# Substitutions in a nanobody modelled against a Pseudomonas agarici ADP-ribosyltransferase domain

A histidine on a target helix, contacted by both the framework and the loops of the starting nanobody, was the most distinctive residue of the site. The target was an ADP ribosyltransferase domain-containing protein from Pseudomonas agarici. All structures and effects on binding were computed predictions, not measurements.

Target sequence: MKRISPHVKMLTSALNRIIDVAPYKGTAYRGIRGSAEQIEHLYGLYKSNSFYVEPAFMSTTKNKESAQVFEKNTPNNIAFEIIINKGADIKAATQAPSEEEVMLIAGSRFKIDSAMKIENDKHLFKLIQI

Starting nanobody: QVQLVESGGGLVQAGGSLRLSCTASGYTRRLLIMAWYRQAPGKERELVAAIVFFGITEYADSVKGRFTISRDNTKNTVSLQMDSLKPEDTAVYYCNAVRRSPVNGRLVEFWGQGTQVTVSS

The predicted pose of the binder on its target:
């Protein structure tokens, strides 16, 4: 049995403190470059009505354009549109101007509400944080 | 890669003060955590103080109220103000920084070479 990294525990604790004082509930976006295996896995979860569990800390943005998921020449082929129930509003908690980042703790769980292929091997998943 | 450079160590009398500083350079995009660890001879390295990029701090119980960690995110510099020093604080102090891997989102840490702090009676 492996111990949880002290840094994971520290960052999780810190993010939960932000959620207590500057929670975010609303829509956010994330674009990533995923393998065919990751894409197939997400469709499989959708079809089986299983939860998607993200093991890493998830960085999202309130700004759809900043997620850069549907522009030509982006390497991203997966778009997440996420209904967040409990996220850490980083801009409200930091002095960094112009950031619209919402961070979710590692191990966050989502229902996949829809999954669809967009042209040119791009995939949109609409997620609802549980 | 991230390089960490410590300064400010030395010899001080019990009850005195020292200020350690550490500057990160290289691939320093958003360091999530900067921290100070210490290791005394024959002991395991232990966390002394840490600060998250949005300002939340953690301290070892043995240094609470005596040590203060602070951070300048624009310069990627972390400092440790050490007051009311005790002989038990004698150790090599290491700067530590943590960022998220751009590939898989896992945390990756980096270490400085260490700076000696010696507190005499």
């Amino acid at each position: 049995m492996k111990r949880i990294s002290p840094h994971v525990k520290m960052l999780t604790s810190a993010l939960n403190r932000i959620i207590d004082v500057a929670p975010y509930k609303g829509t956010a976006y994330r674009g990533i470059r995923g393998s065919a295996e990751q894409i197939e896995h997400l469709y499989g979860l959708y079809k089986s009505n299983s939860f998607y569990v993200e093991p890493a800390f998830m960085s999202t943005t309130k700004n759809k354009e900043s997620a850069q998921v549907f522009e030509k020449n982006t390497p991203n082929n997966i778009a997440f549109e996420i209904i967040i129930n409990k996220g850490a509003d980083i801009k409200a908690a930091t002095q960094a101007p112009s950031e619209e980042e919402v961070m979710l703790i590692a191990g966050s769980r989502f229902k996949i509400d829809s999954a669809m292929k967009i042209e040119n091997d791009k995939h949109l998943f609409k997620l609802i944080q549980i | 890669q991230v390089q960490l450079v410590e300064s400010g160590g030395g010899l001080v009398q019990a009850g005195g003060s020292l200020r350690l500083s550490c500057t990160a350079s290289g691939y320093t995009r958003r360091l999530l955590i900067m921290a100070w660890y210490r290791q005394a001879p024959g002991k395991e390295r232990e966390l002394v103080a840490a600060i998250v990029f949005f300002g939340i701090t953690e301290y070892a119980d043995s240094v609470k109220g005596r040590f203060t960690i602070s951070r300048d995110n624009t310069k990627n510099t972390v400092s440790l103000q050490m007051d009311s020093l005790k002989p038990e604080d004698t150790a090599v102090y290491y700067c530590n920084a943590v960022r998220r891997s751009p590939v898989n989102g896992r945390l990756v840490e980096f270490w400085g070479q260490g700076t000696q702090v010696t507190v005499s009676s």

Residues were numbered sequentially along each chain, without an antibody numbering scheme. In the starting model, the histidine, H7, met binder I33, Y37, N96, V98, L107 and E109. CDR2 covered the helical target residues M10, L11, A14, L15 and I18, and binder R30 formed a salt bridge with target E101. Each mutant was built from, and compared with, the best design up to that point, termed the working design.

(1) G105N in CDR3 was expected to leave the strength of the complex about the same. The glycine had grazed target A56, and the asparagine added only a marginal contact with target R30, while binder Y37 lost its hydrogen bond to target H7. The new amide found no firm partner, and the substitution was not kept.

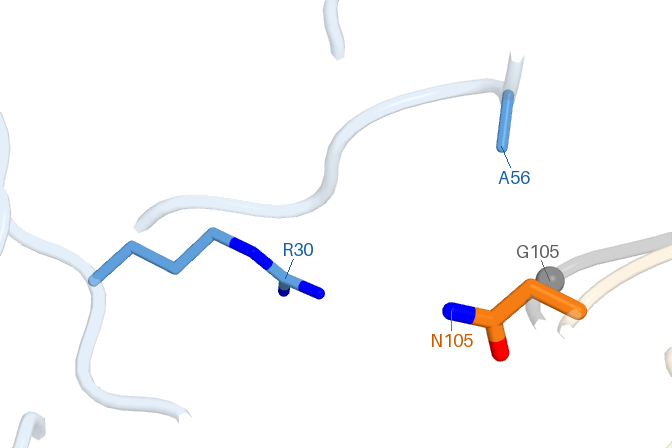
G105N beside target R30 and A56, with the old side chain in gray, the new one in orange and target residues in blue. Each close-up shows one of several predicted models, with close polar atoms joined by dashes; the text follows the consensus of the predictions, so the two can differ.

(2) F53L in CDR2 was predicted to be beneficial. The phenylalanine had rested against target I90 and M103, whereas the leucine lay against L11 and L15 on the target helix. Binder V52 also gained contact with target L11, although binder F54 lost target A14 and L15. A smaller, branched side chain may have fitted this nonpolar helical surface better than a rigid ring. The mutant became the working design.

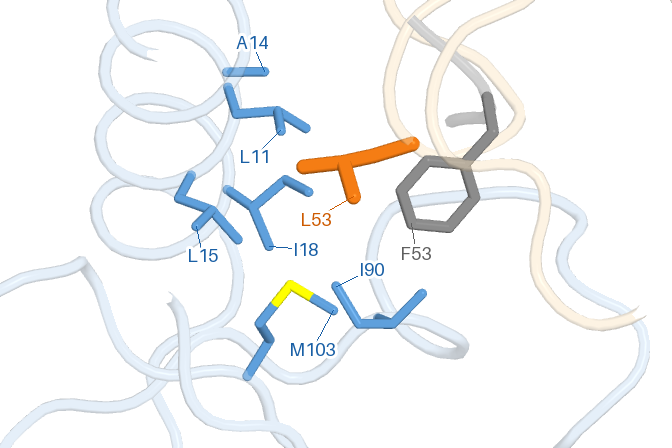
F53L with target L11, A14, L15, I18, I90 and M103.

(3) When L32K in CDR1 was modelled, the stability of the complex was essentially unaffected. The leucine had made only light contact with target L11 and M103. The lysine formed a salt bridge with target E101 and lay against M103, a natural arrangement for a charged tip on a nonpolar stem. The cost of stripping water from the charges may have offset the gain, and the substitution was not kept.

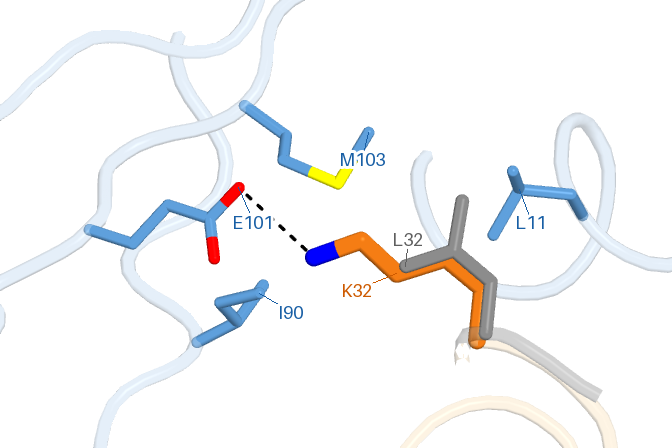
L32K with target L11, I90, E101 and M103.

(4) Predicted binding was improved by G55S in CDR2. Neither residue made a persistent contact with the target, so the contacts did not explain the result. Serine restricts the backbone more than glycine and might have steadied the loop carrying binder L53, F54 and I56. The substitution joined F53L in the working design.

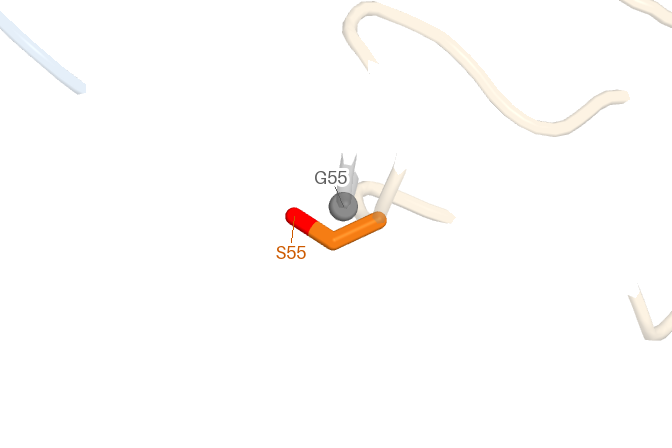
G55S, with no target residue close enough to be drawn.

(5) T57E in CDR2 was expected to make little difference to the complex. The threonine had just reached target R17, but the glutamate formed no lasting contact with that arginine or any other target residue. Elsewhere, binder L53 gained contact with target I90. A nearby opposite charge was evidently not enough to produce a salt bridge, and the threonine was retained.

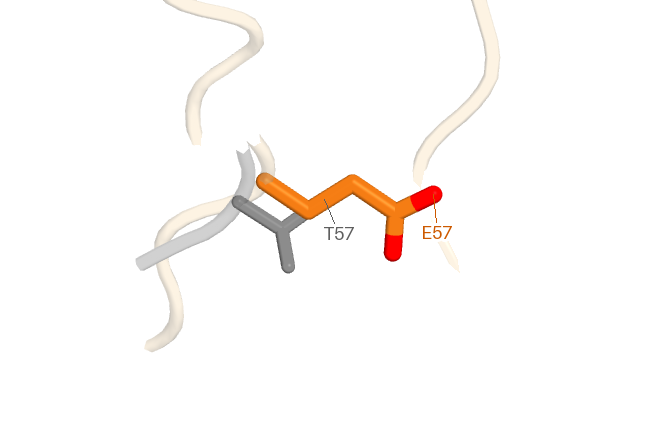
T57E, with no target residue near enough to be shown.

(6) L32K, tested on the design that now carried G55S, was again inconsequential for predicted binding. The lysine once more exchanged faint contacts with target L11 and M103 for a salt bridge to target E101 and closer contact with M103. Binder L53 gained target I90, but binder L47 lost target M10, and binder R30 lost its own bridge to E101. One cation may simply have replaced another at the same carboxylate. The working design was unchanged.

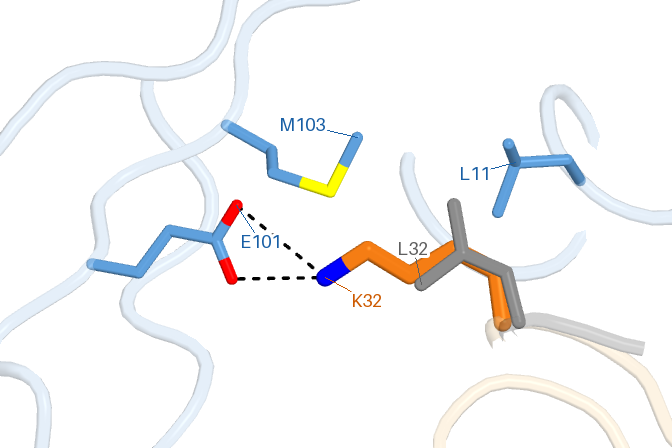
L32K with target L11, E101 and M103.

(7) When V98H in CDR3 was modelled, the complex was destabilized. The histidine preserved the valine's contact with target H7 and added a hydrogen bond to it. However, binder N96 lost its hydrogen bond to H7, binder E109 lost contact with H7, and binder L107 lost target F57. The larger ring probably disturbed its neighbours in this crowded region, and the valine was retained.

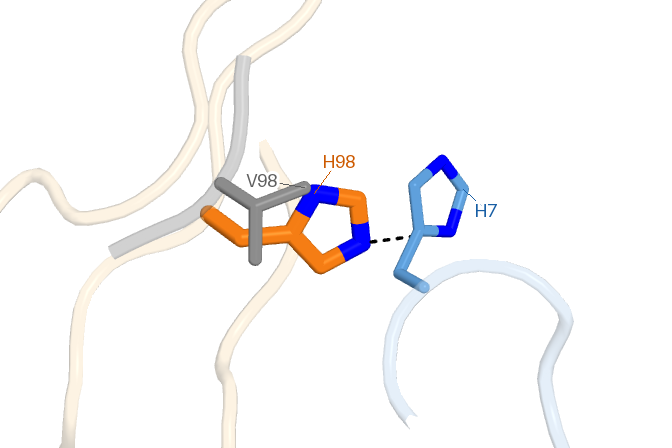
V98H with target H7.

(8) Predicted binding was impaired by L107W in CDR3. The leucine had spanned target H7, V8, L11 and F57, whereas the tryptophan held only L11 and F57. Binder Y37 and N96 also lost their hydrogen bonds to H7. New contacts from binder L53, P102 and V103 to target I90, R30 and F70, respectively, did not compensate. The indole was probably too bulky to sit beside H7 as leucine had, and it was not kept.

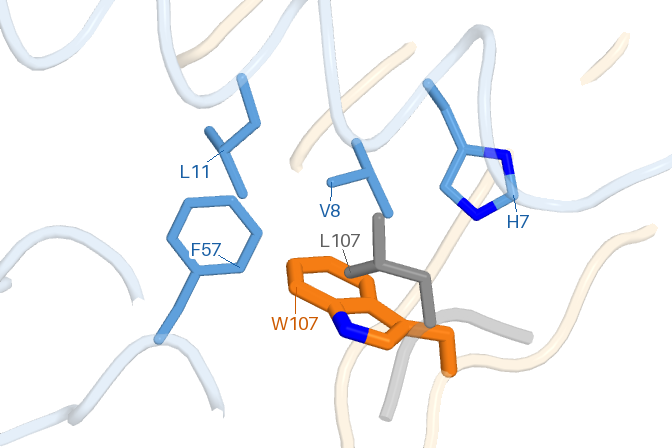
L107W with target H7, V8, L11 and F57.

(9) A50G and F54W in CDR2, combined with P102L in CDR3, were expected to weaken the complex. Position 50 remained at the margin of target M10, the ring at 54 shifted from target T94 to Q95, and the leucine at 102 brushed target F70 as well as E71. Binder R100 gained a salt bridge to target E101, and binder Y37 traded its hydrogen bond to target H7 for contact with P6. Binder L53 lost target A14 and L15, which may have been the costlier change. No single substitution could be blamed, and none was kept.

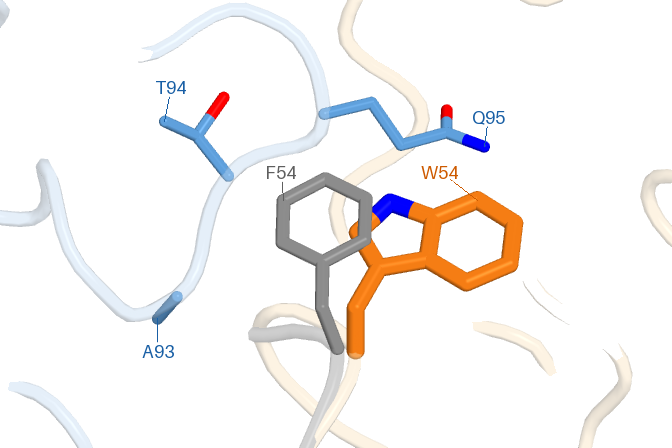
F54W with target A93, T94 and Q95.

(10) I33L in CDR1 was predicted to be detrimental. Both isomers lay against target H7 and M10, and binder L32 and L53 even gained contacts with target L11 and I18, respectively. The contacts therefore did not account for the decline. The β-branched shape of isoleucine may have suited the local backbone or the helix surface better, and it was retained.

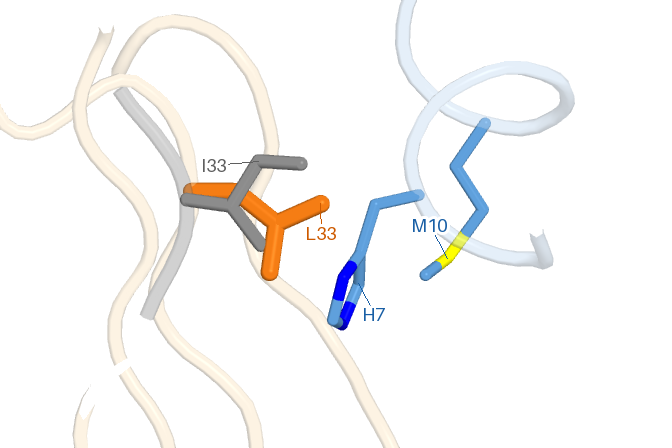
I33L with target H7 and M10.

(11) When E58Q in CDR2 was modelled, the complex was about as stable as before. The glutamate had only skimmed target M10 and S13, and the glutamine skimmed M10 alone. The negative charge thus appeared to contribute little in this design. The substitution was not carried forward.

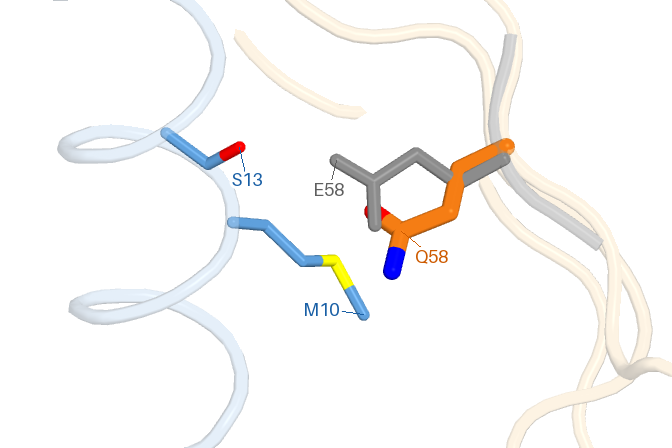
E58Q with target M10 and S13.

(12) Predicted binding was improved by R100Q in CDR3. The arginine had lain against target F57 and hydrogen-bonded to its backbone, but had also placed a positive charge near target R30. Glutamine kept the hydrogen bond without the like-charge pairing, which plausibly explained the gain. Binder Y27 and R29 gained a hydrogen bond and a salt bridge, respectively, to target E71, and binder L32 gained target L11. Binder L107 lost target V8, and binder Y37 and N96 lost their hydrogen bonds to target H7, suggesting that those bonds were dispensable. The mutant became the working design.

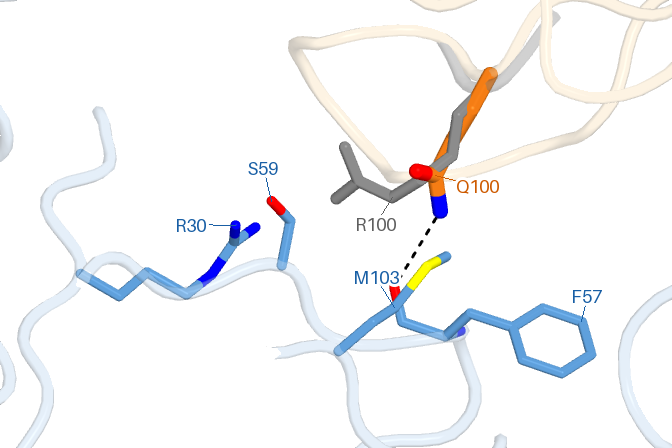
R100Q with target R30, F57, S59 and M103.

(13) V52I in CDR2 was expected to leave the strength of the complex largely unchanged. The valine had contacted target M10, L11 and A14, and the isoleucine kept L11 and A14, while binder L107 regained target V8. The extra carbon seemed to be tolerated without improving the fit to the helix. The valine was retained.

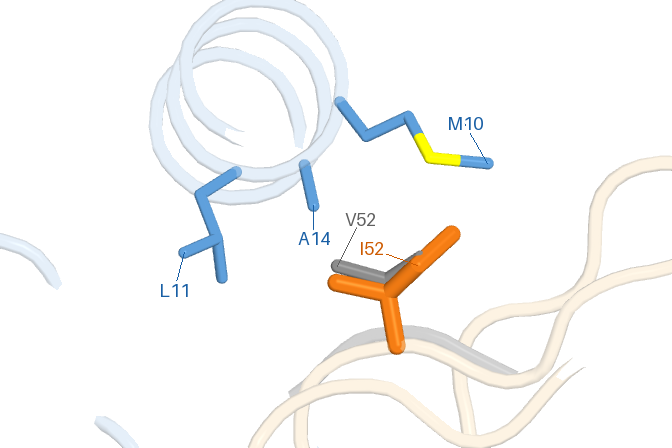
V52I with target M10, L11 and A14.

(14) L32K in CDR1, together with N96Y and G105N in CDR3, was predicted to be beneficial. K32 gave up the leucine's contact with target L11, bridged to target E101 and lay against M103. Y96, like the asparagine before it, made only glancing contact with target H7, and it also grazed M10. N105, where glycine had hardly reached target A56, hydrogen-bonded to target R30 and rested against F57 and M58.

Elsewhere, the backbone of binder V103 bonded to target R30, binder R30 bonded to target S59, and binder L53 gained target I90. Binder Y27 and R29 released target E71, and binder L47 released target M10. L32K and G105N had each been neutral alone in earlier designs, and N96Y was never tested alone, so the gain could not be assigned to one of them. The earlier removal of R100 may have helped CDR3 settle against target R30. All three substitutions entered the working design.

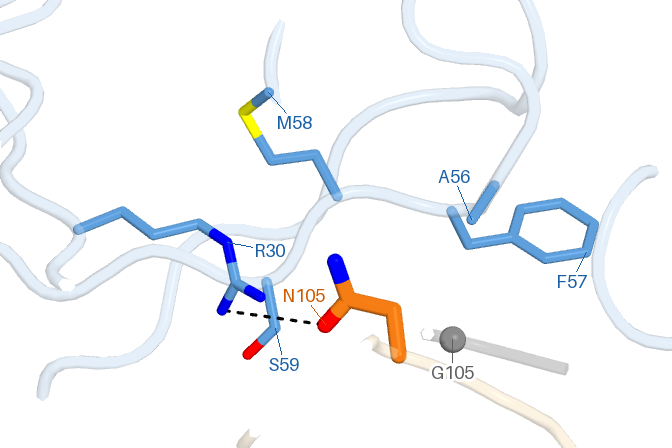
G105N with target R30, A56, F57, M58 and S59.

(15) When L107D in CDR3 was modelled, the complex was severely destabilized. The aspartate stayed against target H7 and hydrogen-bonded to it, but lost the leucine's contacts with target L11 and F57. Binder K32 lost its bridge to target E101, binder V103 lost target R30 and E71, and the R30 side chains of the two proteins came close together. New contacts from binder Y27 and R29 to target E71 and E99, respectively, did not make up for this. A short, charged side chain was probably ill suited to this hydrophobic patch. Together with L107W, the result pointed to a preference for a medium-sized nonpolar residue, and the leucine was retained.

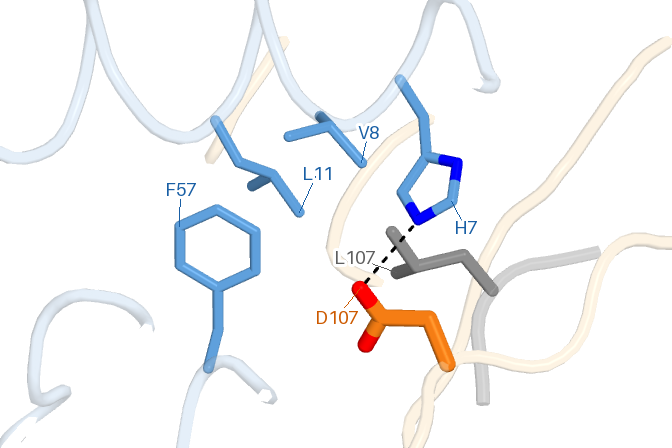
L107D with target H7, V8, L11 and F57.

(16) Predicted binding was impaired by A50S and E58S in CDR2 combined with Y96F in CDR3. Position 50 still only grazed target M10, while S58 lost the glutamate's contact with it. F96 sat more closely against target H7 than the tyrosine had, but binder L107 and E109 lost contact with H7. Binder Y37 regained its hydrogen bond to H7, and binder L53 and N73 gained target I18 and P97, respectively. Poorer coverage of H7 and M10 may have outweighed these gains, although the substitutions could not be separated. None was kept.

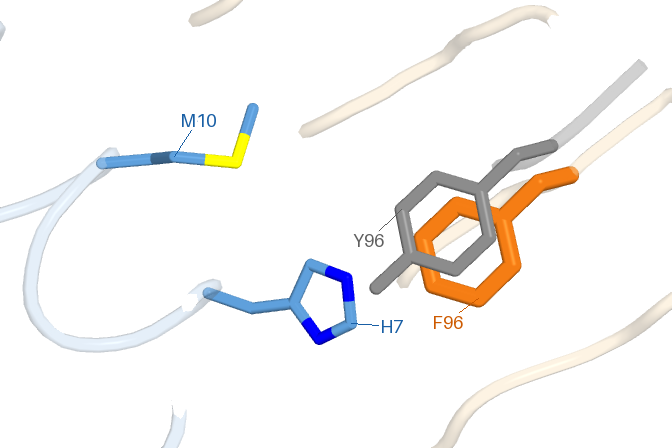
Y96F with target H7 and M10.

The best design overall was mutant 14, which carried L32K, F53L, G55S, N96Y, R100Q and G105N. Its predicted binding was far better than that of the starting nanobody, and its interface was modelled with confidence.

Final nanobody: QVQLVESGGGLVQAGGSLRLSCTASGYTRRLKIMAWYRQAPGKERELVAAIVLFSITEYADSVKGRFTISRDNTKNTVSLQMDSLKPEDTAVYYCYAVRQSPVNNRLVEFWGQGTQVTVSS

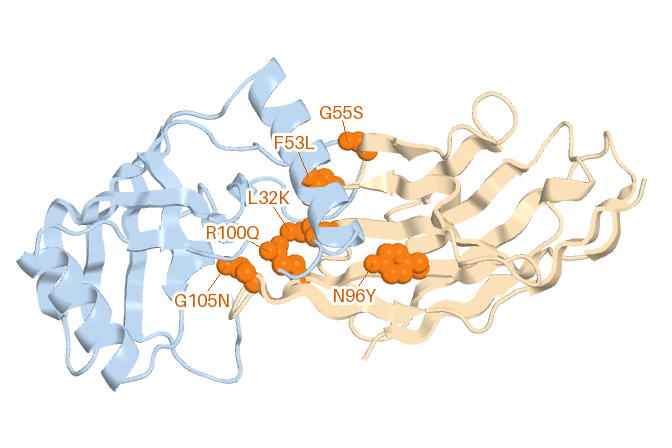
The whole final complex, with the target in pale blue, the binder in pale orange and side chains that differ from the start as orange spheres.

The predictions favored closely fitted aliphatic side chains over the target helix. Binder I33, V98 and L107 surrounded target H7, supported by a hydrogen bond from binder E109, and L107 also reached target L11 and F57. Binder V52, L53 and I56 covered the helix from M10 to I18, with L53 and F54 extending to target I90. Serine was preferred to glycine at binder position 55, despite making no steady contact.

Near target R30 and F57, the predictions favored neutral hydrogen-bonding groups, supplied by binder Q100, N105 and the backbone of P102 and V103. Binder R30 and K32 paired with target E101, although K32 and N105 were part of an improvement only in combination with Y96. The changes to avoid were a positive charge at binder position 100, an acidic or very bulky residue at 107, histidine at 98 and leucine at 33. An added hydrogen bond to target H7 was not predicted to repay the loss of nonpolar contacts around it.